Student: What surface does this nanobody cover on its target, a Dictyostelium peptidylprolyl isomerase?
The target is: MIGIVSKLIRQGTGKQALKGNLVTVHYTGKLDNNEGKKFDSSRDRSTPFSFVLGNSQVIKGWDEGVLNKKEGDLIELTIPPEFGYGNRAIGPIPAGSTLFFEVELLKVDQK
The starting binder is: QVQLQESGGGLVQAGGSLRVSCAASGRLSRSYTVAWFRQAPGKEREFLAAMRAGDITDYGDSVRGRFTISRDYAKNSVDLQLDGLRPEDTAVYYCAAGRGRMLPGLYDDMDYWGQGTQVTVSS

Backbone model:
């Protein structure tokens, strides 16, 4: 796998997310694929997660996968280790893991 | 290898303030996430606040608005200002650090942990 795989599950109608925008998402992360072990979810905390898109504040697969998506989009991302955490183990995530994320783009703040 | 040391704990009256500091023995890269936790006897460890790369901050729900995390580049420390303290804030306060771009659900699995500093809030 040489890049991320993105799948649009539900198309939103809001603002498009561009580099430099502050974006707010709900996400669920699992190992390997959608049937894998969940390691994190913002929904379990009922607290959305915000970051500046394209600013390396999140893993590379997120910066690439969320770029150009719209508010209201629900997407699935499959992220090879090179676009995730690479060859480092982090808690429940083994070194060299492929990651799966369901990401709901809740808000885009363009200015 | 990084070693973390907390300081600034102590006894304070209810309604008071304290500042706890997390200093590193090695140089913490800006790519590390530094987070504060606390644990009272018989309770699970509770996430309080995190300082992410790019100085992005996250706060736990129970302390939002009362506690403020900040980075002091001159001292190479990440500090937590504790305001409006209550007896239920009594706990051992821990600082921790994890290598970059961590999501909040991974904060309990940090690479480095301090020994903790006791904060006691009296009535």
């Amino acid at each position: 796998m040489i890049g991320i795989v993105s799948k649009l599950i539900r198309q939103g109608t809001g603002k498009q997310a561009l580099k430099g925008n502050l974006v707010t998402v709900h996400y669920t992360g699992k190992l390997d694929n959608n049937e894998g072990k969940k390691f994190d979810s913002s929904r379990d905390r009922s607290t959305p997660f915000s970051f500046v898109l394209g600013n390396s504040q999140v893993i590379k697969g997120w910066d690439e996968g969320v770029l150009n998506k719209k508010e209201g989009d629900l997407i699935e991302l499959t992220i090879p280790p090179e676009f995730g955490y690479g060859n480092r183990a982090i808690g429940p995530i083994p070194a060299g893991s492929t990651l799966f994320f369901e990401v709901e783009l809740l808000k885009v703040d363009q200015k | 290898q990084v070693q973390l040391q907390e300081s600034g704990g102590g006894l304070v009256q209810a309604g008071g303030s304290l500042r706890v500091s997390c200093a590193a023995s090695g140089r913490l890269s800006r790519s590390y996430t530094v987070a504060w936790f606390r644990q009272a006897p018989g309770k699970e460890r509770e996430f309080l606040a995190a300082m992410r790369a790019g100085d992005i901050t996250d706060y736990g729900d129970s302390v939002r608005g009362r506690f403020t995390i900040s980075r002091d580049y001159a001292k190479n420390s990440v500090d937590l200002q504790l305001d409006g303290l209550r007896p239920e804030d009594t706990a051992v306060y821990y600082c921790a650090a994890g290598r970059g771009r961590m999501l909040p659900g991974l904060y309990d699995d940090m690479d480095y942990w301090g020994q903790g500093t006791q904060v006691t809030v009296s009535s």

Tutor: It covers an aromatic pocket lined by the target's Y27, F49, W62, Y85 and F101, and the flanking loops around Q57 and I90. The binder reaches these through CDR2 and CDR3. Numbering is sequential along each chain and follows no antibody scheme. Every structure here is predicted, and every binding verdict is computed from those structures rather than measured.

Student: With the starting binder as our working design, what verdict would you give R52K?

Tutor: Very unfavourable; predicted binding drops sharply. The binder's R52, in CDR2, lies against target F49 and hydrogen bonds to the backbone of S50. With lysine, the complex has no reliable predicted arrangement. The charge is retained, so arginine's reach and flat guanidinium group probably matter.

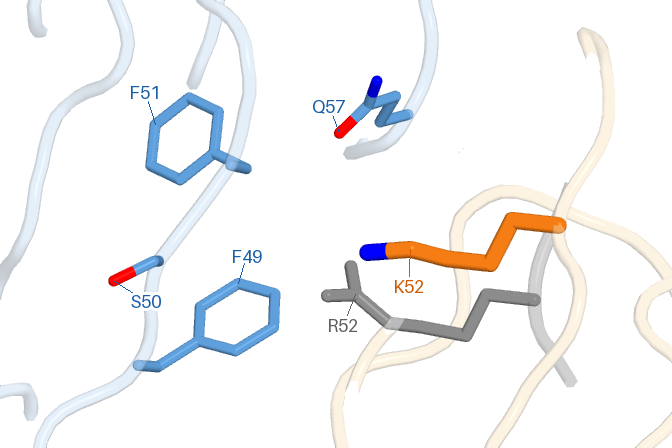
R52K beside target F49, S50, F51 and Q57, with the old side chain gray, the new one orange and target residues blue. In every panel, a dashed line is a polar contact in that particular model; the text goes by what most predictions agree on, which may be fewer bonds.

Student: Is L103Y predicted to bind less well than the working design?

Tutor: Yes, much weaker binding is predicted. The binder's L103, in CDR3, sits among target Y27, F49, W62 and F101. Tyrosine leaves the placement uncertain, perhaps because its ring and hydroxyl are too much for a pocket that leucine fits.

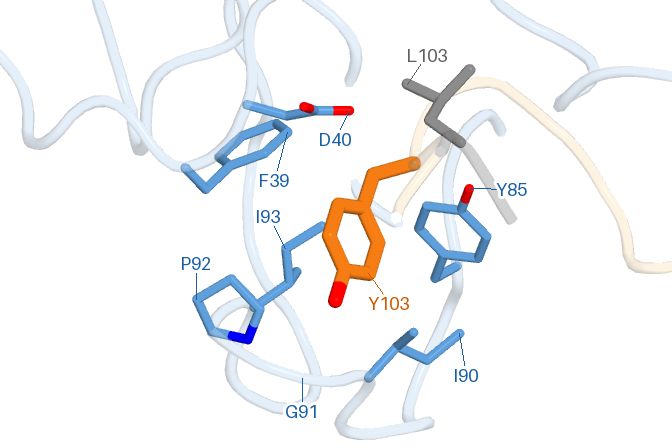
L103Y with target F39, D40, Y85 and I90 to I93.

Student: What would you expect from R52W?

Tutor: Far weaker binding is expected. No dependable binding mode emerges. Tryptophan offers a flat face for target F49, but its rigid ring probably cannot reproduce arginine's hydrogen bond to the S50 backbone.

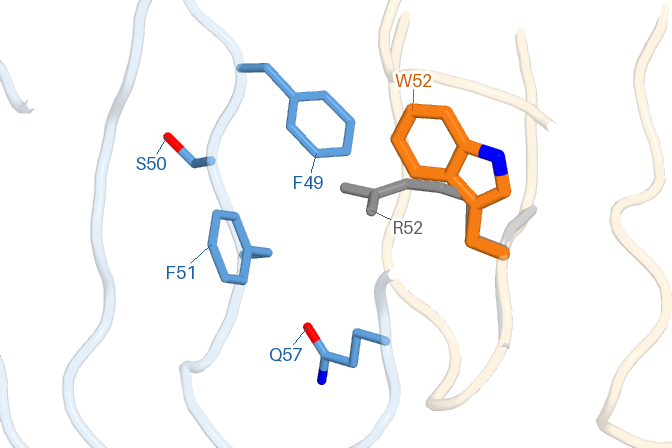
R52W laid onto the earlier design's pose, near target F49, S50, F51 and Q57.

Student: How would you judge L106I?

Tutor: Strongly unfavourable, by prediction. The binder's L106, in CDR3, nestles against target Y85, I90, P92 and I93, and the isoleucine variant cannot be placed with confidence. Both side chains are equally large and greasy, which suggests that where they branch matters here.

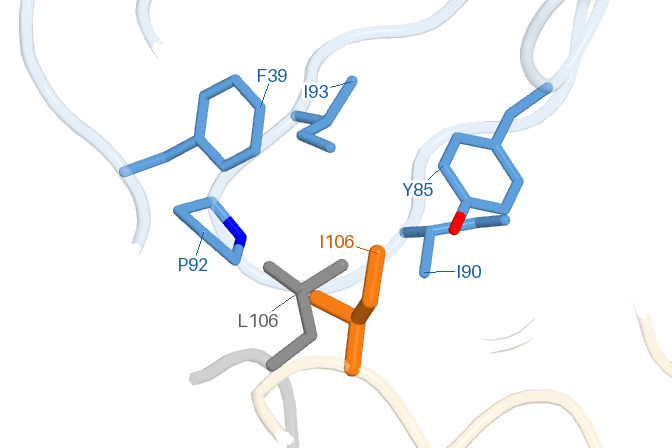
L106I among target F39, Y85, I90, P92 and I93.

Student: Is G105R expected to weaken binding?

Tutor: Yes, a large loss is predicted. The binder's G105 makes a backbone hydrogen bond to target D40. An arginine might seem a good partner for that acid, yet the model finds no convincing fit. The CDR3 loop may need glycine's small size or backbone freedom.

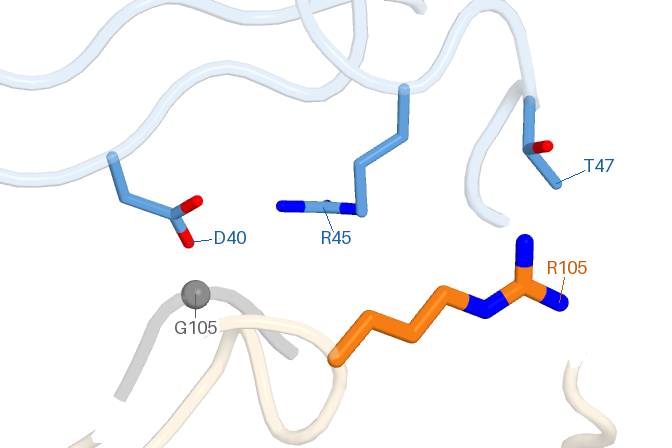
G105R laid onto the earlier design's pose, near target D40, R45 and T47.

Student: What do you expect if we apply R99K?

Tutor: Expect roughly unchanged binding. The binder's R99, in CDR3, rests against target R88 and bonds to it through the backbone, despite their like charges. Lysine only grazes R88, while hydrogen bonds appear from binder A53's backbone to target Q57 and from binder D61 to target T47. These changes may offset each other. The working design keeps R99.

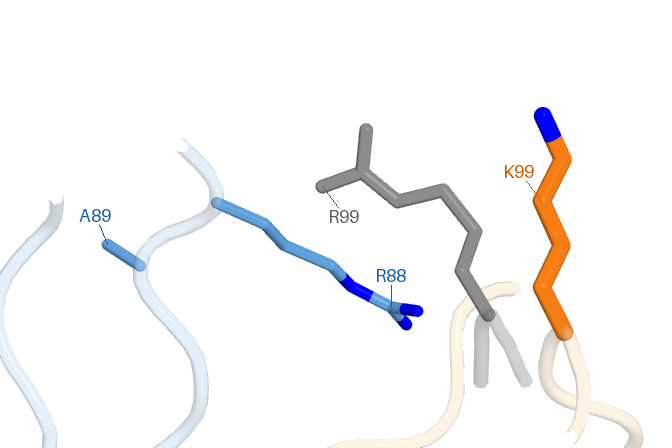
R99K beside target R88 and A89.

Student: What is your verdict on L103V?

Tutor: Very unfavourable; modelled binding falls steeply, with no settled pose. Valine is probably too short to reach the target's aromatic lining as leucine does. Together with the tyrosine result, this suggests a pocket selective for size and shape.

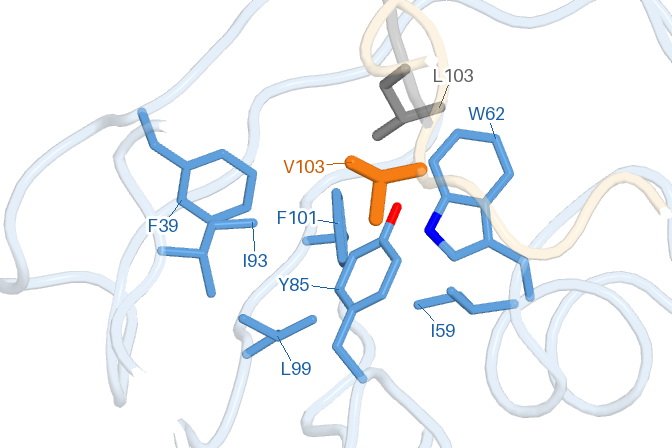
L103V with target F39, I59, W62, Y85, I93, L99 and F101.

Student: Would you anticipate a drop in predicted binding with R101Y?

Tutor: No, better binding is predicted. The binder's R101, in CDR3, runs along target S56, Q57, V58 and I59, with a backbone hydrogen bond to Y85. Tyrosine keeps that bond and the V58 and I59 contacts, gives up S56 and Q57, and leans on Y85 itself. An aromatic ring plausibly suits this hydrophobic patch better than a charged chain. R101Y joins the working design.

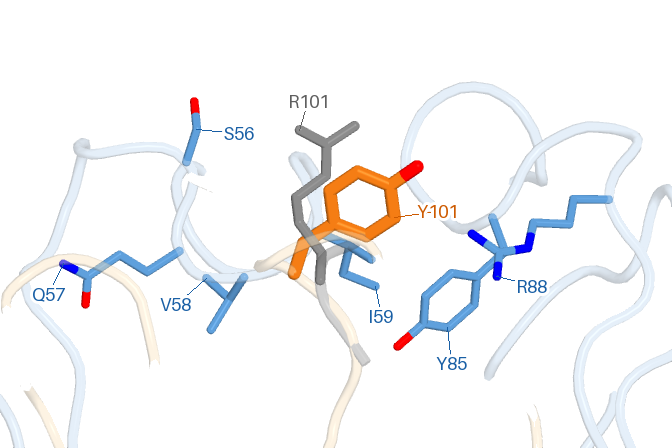
R101Y with target S56 to I59, Y85 and R88.

Student: And what should we expect from A53P?

Tutor: Expect stronger binding, probably. In the working design, binder A53 in CDR2 has a backbone hydrogen bond to target Q57. Proline preserves it and adds contact with Q57 through its ring, although binder Y101 loses its backbone bond to target Y85. The added contact, and perhaps a stiffer CDR2, may outweigh that loss. A53P is carried forward too.

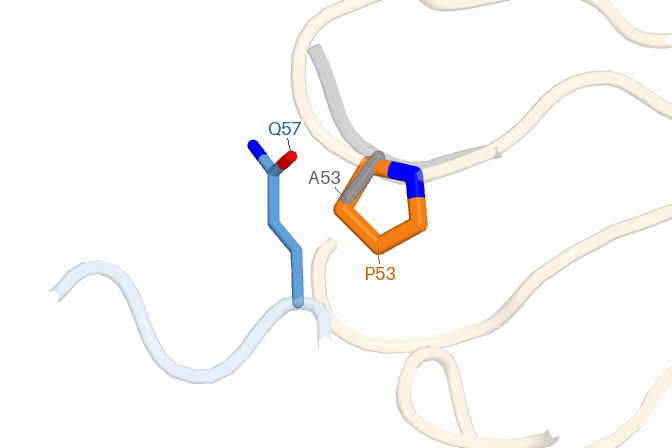
A53P beside target Q57.

Student: How does I56E rate?

Tutor: Very unfavourable; predicted binding goes far down. The binder's I56, in CDR2, now touches target F51, whereas glutamate lies against V52 and Q57. Binder Y101 regains its backbone bond to target Y85, but binder D109 loses its contact with target I90 and its hydrogen bond to the G91 backbone. Trading a hydrophobic contact for a charge seems costly, and the disturbance extends to CDR3.

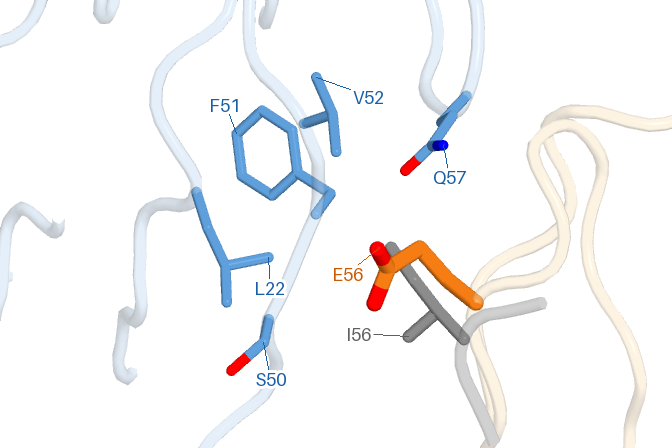
I56E with target L22, S50, F51, V52 and Q57.

Student: Would going back with Y101R lower the predicted affinity?

Tutor: Yes, much weaker binding is predicted. Arginine contacts target S56, V58 and I59, and makes hydrogen bonds to the S56 backbone and, through its own backbone, to Y85. Binder R99 also settles against target R88. What goes is the ring's contact with Y85, which appears to be worth more than those additions.

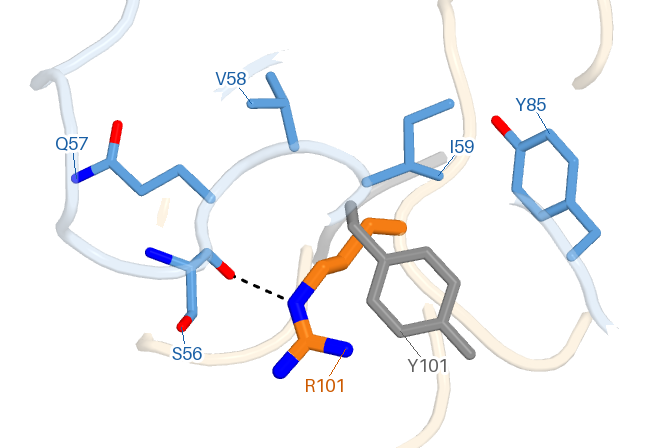
Y101R with target S56 to I59 and Y85.

Student: What would you expect of I56V?

Tutor: Much weaker binding is expected. Valine touches target S50 in place of F51. Binder P53 loses its backbone bond to target Q57, though binder L106 picks up target P92. Removing a single carbon may leave the side chain short of F51 and let CDR2 shift.

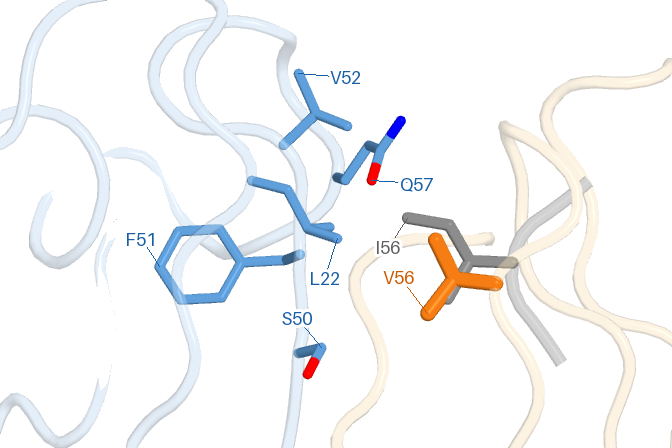
I56V with target L22, S50, F51, V52 and Q57.

Student: What verdict does R99N get?

Tutor: Unfavourable; computed binding goes down. Asparagine removes the like charge near target R88 but makes no steady contact of its own. Binder D109 loses its hold on target I90 and G91, while binder L106 gains target P92. Since lysine was tolerated at an earlier step, a long, positive side chain may help support CDR3.

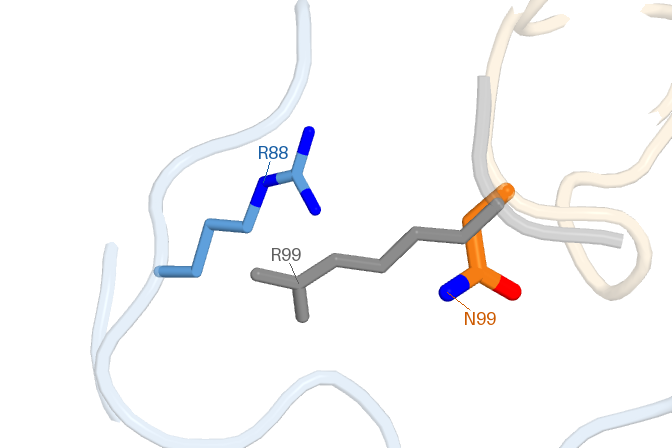
R99N near target R88.

Student: Do you anticipate a loss with I56Y?

Tutor: Yes, weaker binding is predicted, though the loss is smaller than with glutamate or valine. Tyrosine reaches target L22, V52 and Q57 but leaves F51. Binder L106 gains target P92, while the hydrogen bonds from binder P53 to target Q57 and binder D109 to target G91 disappear. All three replacements give up F51, so that contact may help seat the binder.

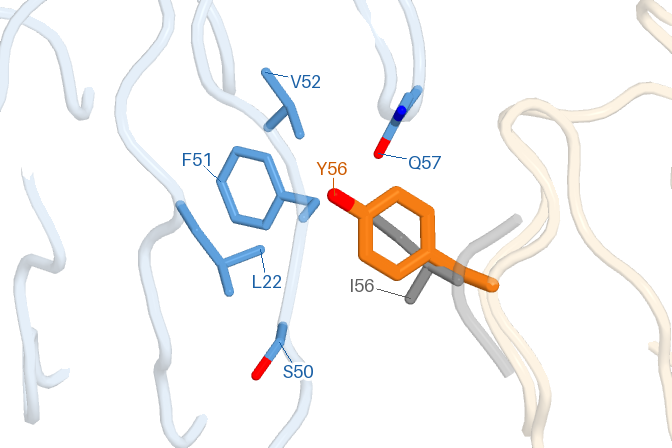
I56Y with target L22, S50, F51, V52 and Q57.

Student: What would you expect from R52K now that P53 and Y101 are present?

Tutor: Far weaker binding is expected again. The binder's R52 still rests on target F49 and bonds to the S50 backbone, and lysine again leaves the pose unresolved. The gains elsewhere do not seem to make arginine dispensable.

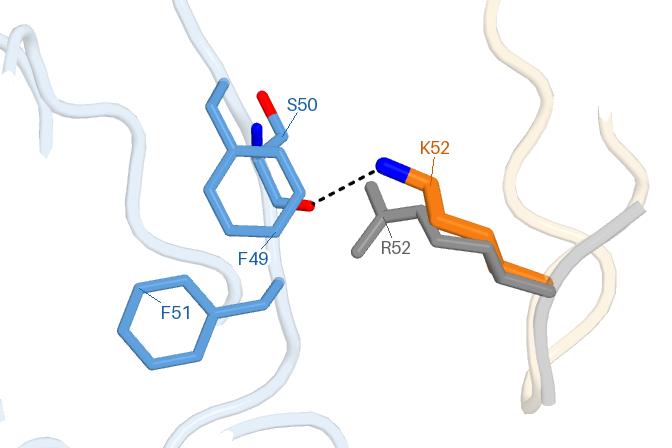
R52K beside target F49, S50 and F51.

Student: How would you rate L106Y?

Tutor: Very unfavourable in the prediction. The binder's L106 now contacts target Y85, I90 and I93, and tyrosine yields no trustworthy complex. Its ring may crowd that patch. As isoleucine also fared badly, leucine's particular shape seems to count.

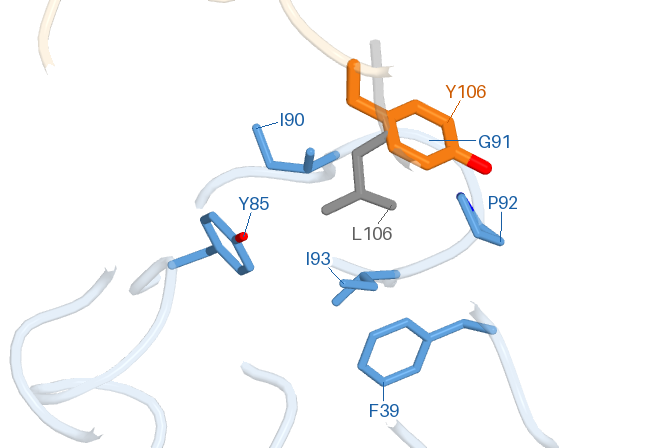
L106Y with target F39, Y85 and I90 to I93.

Student: Is the R52W variant predicted to bind less well than this working design?

Tutor: Yes, a large drop is predicted, and the binder's position is once more uncertain. Aromatic bulk apparently cannot stand in for arginine's combined hold on target F49 and S50.

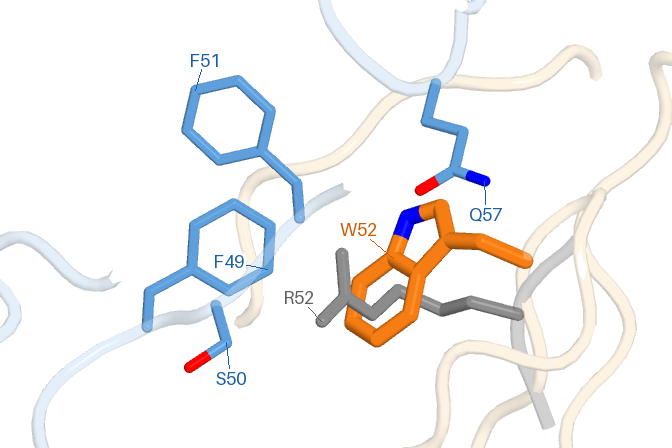
R52W beside target F49, S50, F51 and Q57.

Student: What should we expect from R52L?

Tutor: Much weaker binding is expected, with no well-defined pose. Leucine could offer target F49 a hydrophobic surface, but its side chain cannot hydrogen bond to S50. Alongside lysine and tryptophan, it suggests that this site needs reach, flatness and hydrogen bond donors together.

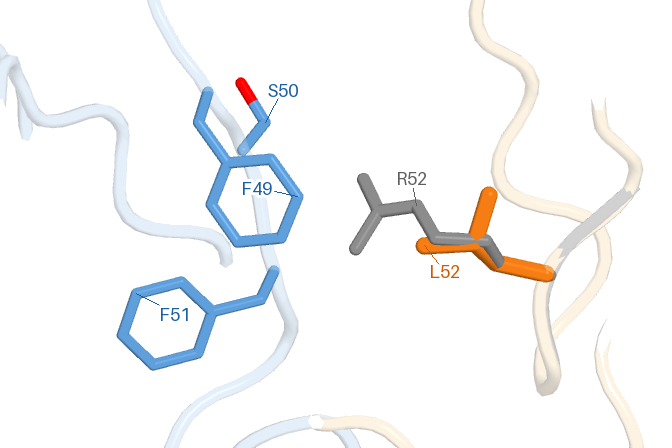
R52L laid onto the earlier design's pose, near target F49, S50 and F51.

Student: Which design comes out best overall?

Tutor: The one carrying A53P/R101Y. It is predicted to bind far better than the starting binder, although confidence in its modelled interface is only moderate.
Its sequence is: QVQLQESGGGLVQAGGSLRVSCAASGRLSRSYTVAWFRQAPGKEREFLAAMRPGDITDYGDSVRGRFTISRDYAKNSVDLQLDGLRPEDTAVYYCAAGRGYMLPGLYDDMDYWGQGTQVTVSS

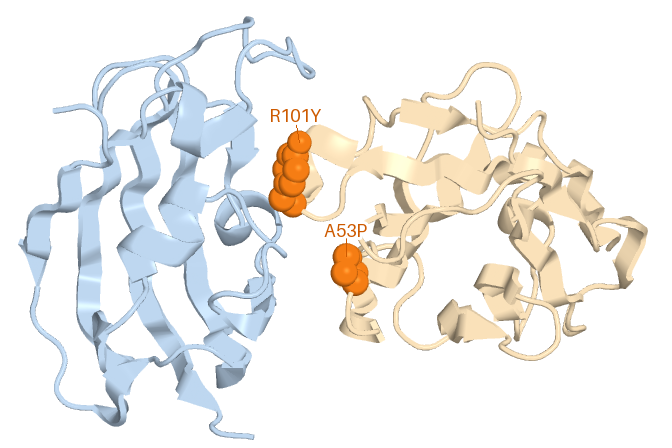
The final complex, with the target pale blue, the binder pale orange and the side chains that differ from the start as orange spheres.

Student: So what does this target want from a binder?

Tutor: In CDR3, the predictions favor leucine at 103 for the target's aromatic pocket, leucine at 106 against Y85, I90 and I93, and glycine at 105 with its backbone bonded to D40. They favor tyrosine over arginine at 101, against target V58, I59 and Y85, and a long, basic residue at 99. Binder D109 hydrogen bonds to the target's G91 backbone and binder D111 forms a salt bridge with target R88, though neither is tested by replacement.

In CDR2, they favor arginine at 52 for target F49 and S50, proline at 53 against Q57, and isoleucine at 56 against F51. They argue against resizing or rebranching the two leucines, putting a large side chain at 105, or placing an acid at 56. Even conservative replacements at 52, 56, 103 and 106 carry large predicted costs, so preserve the shapes that fit there.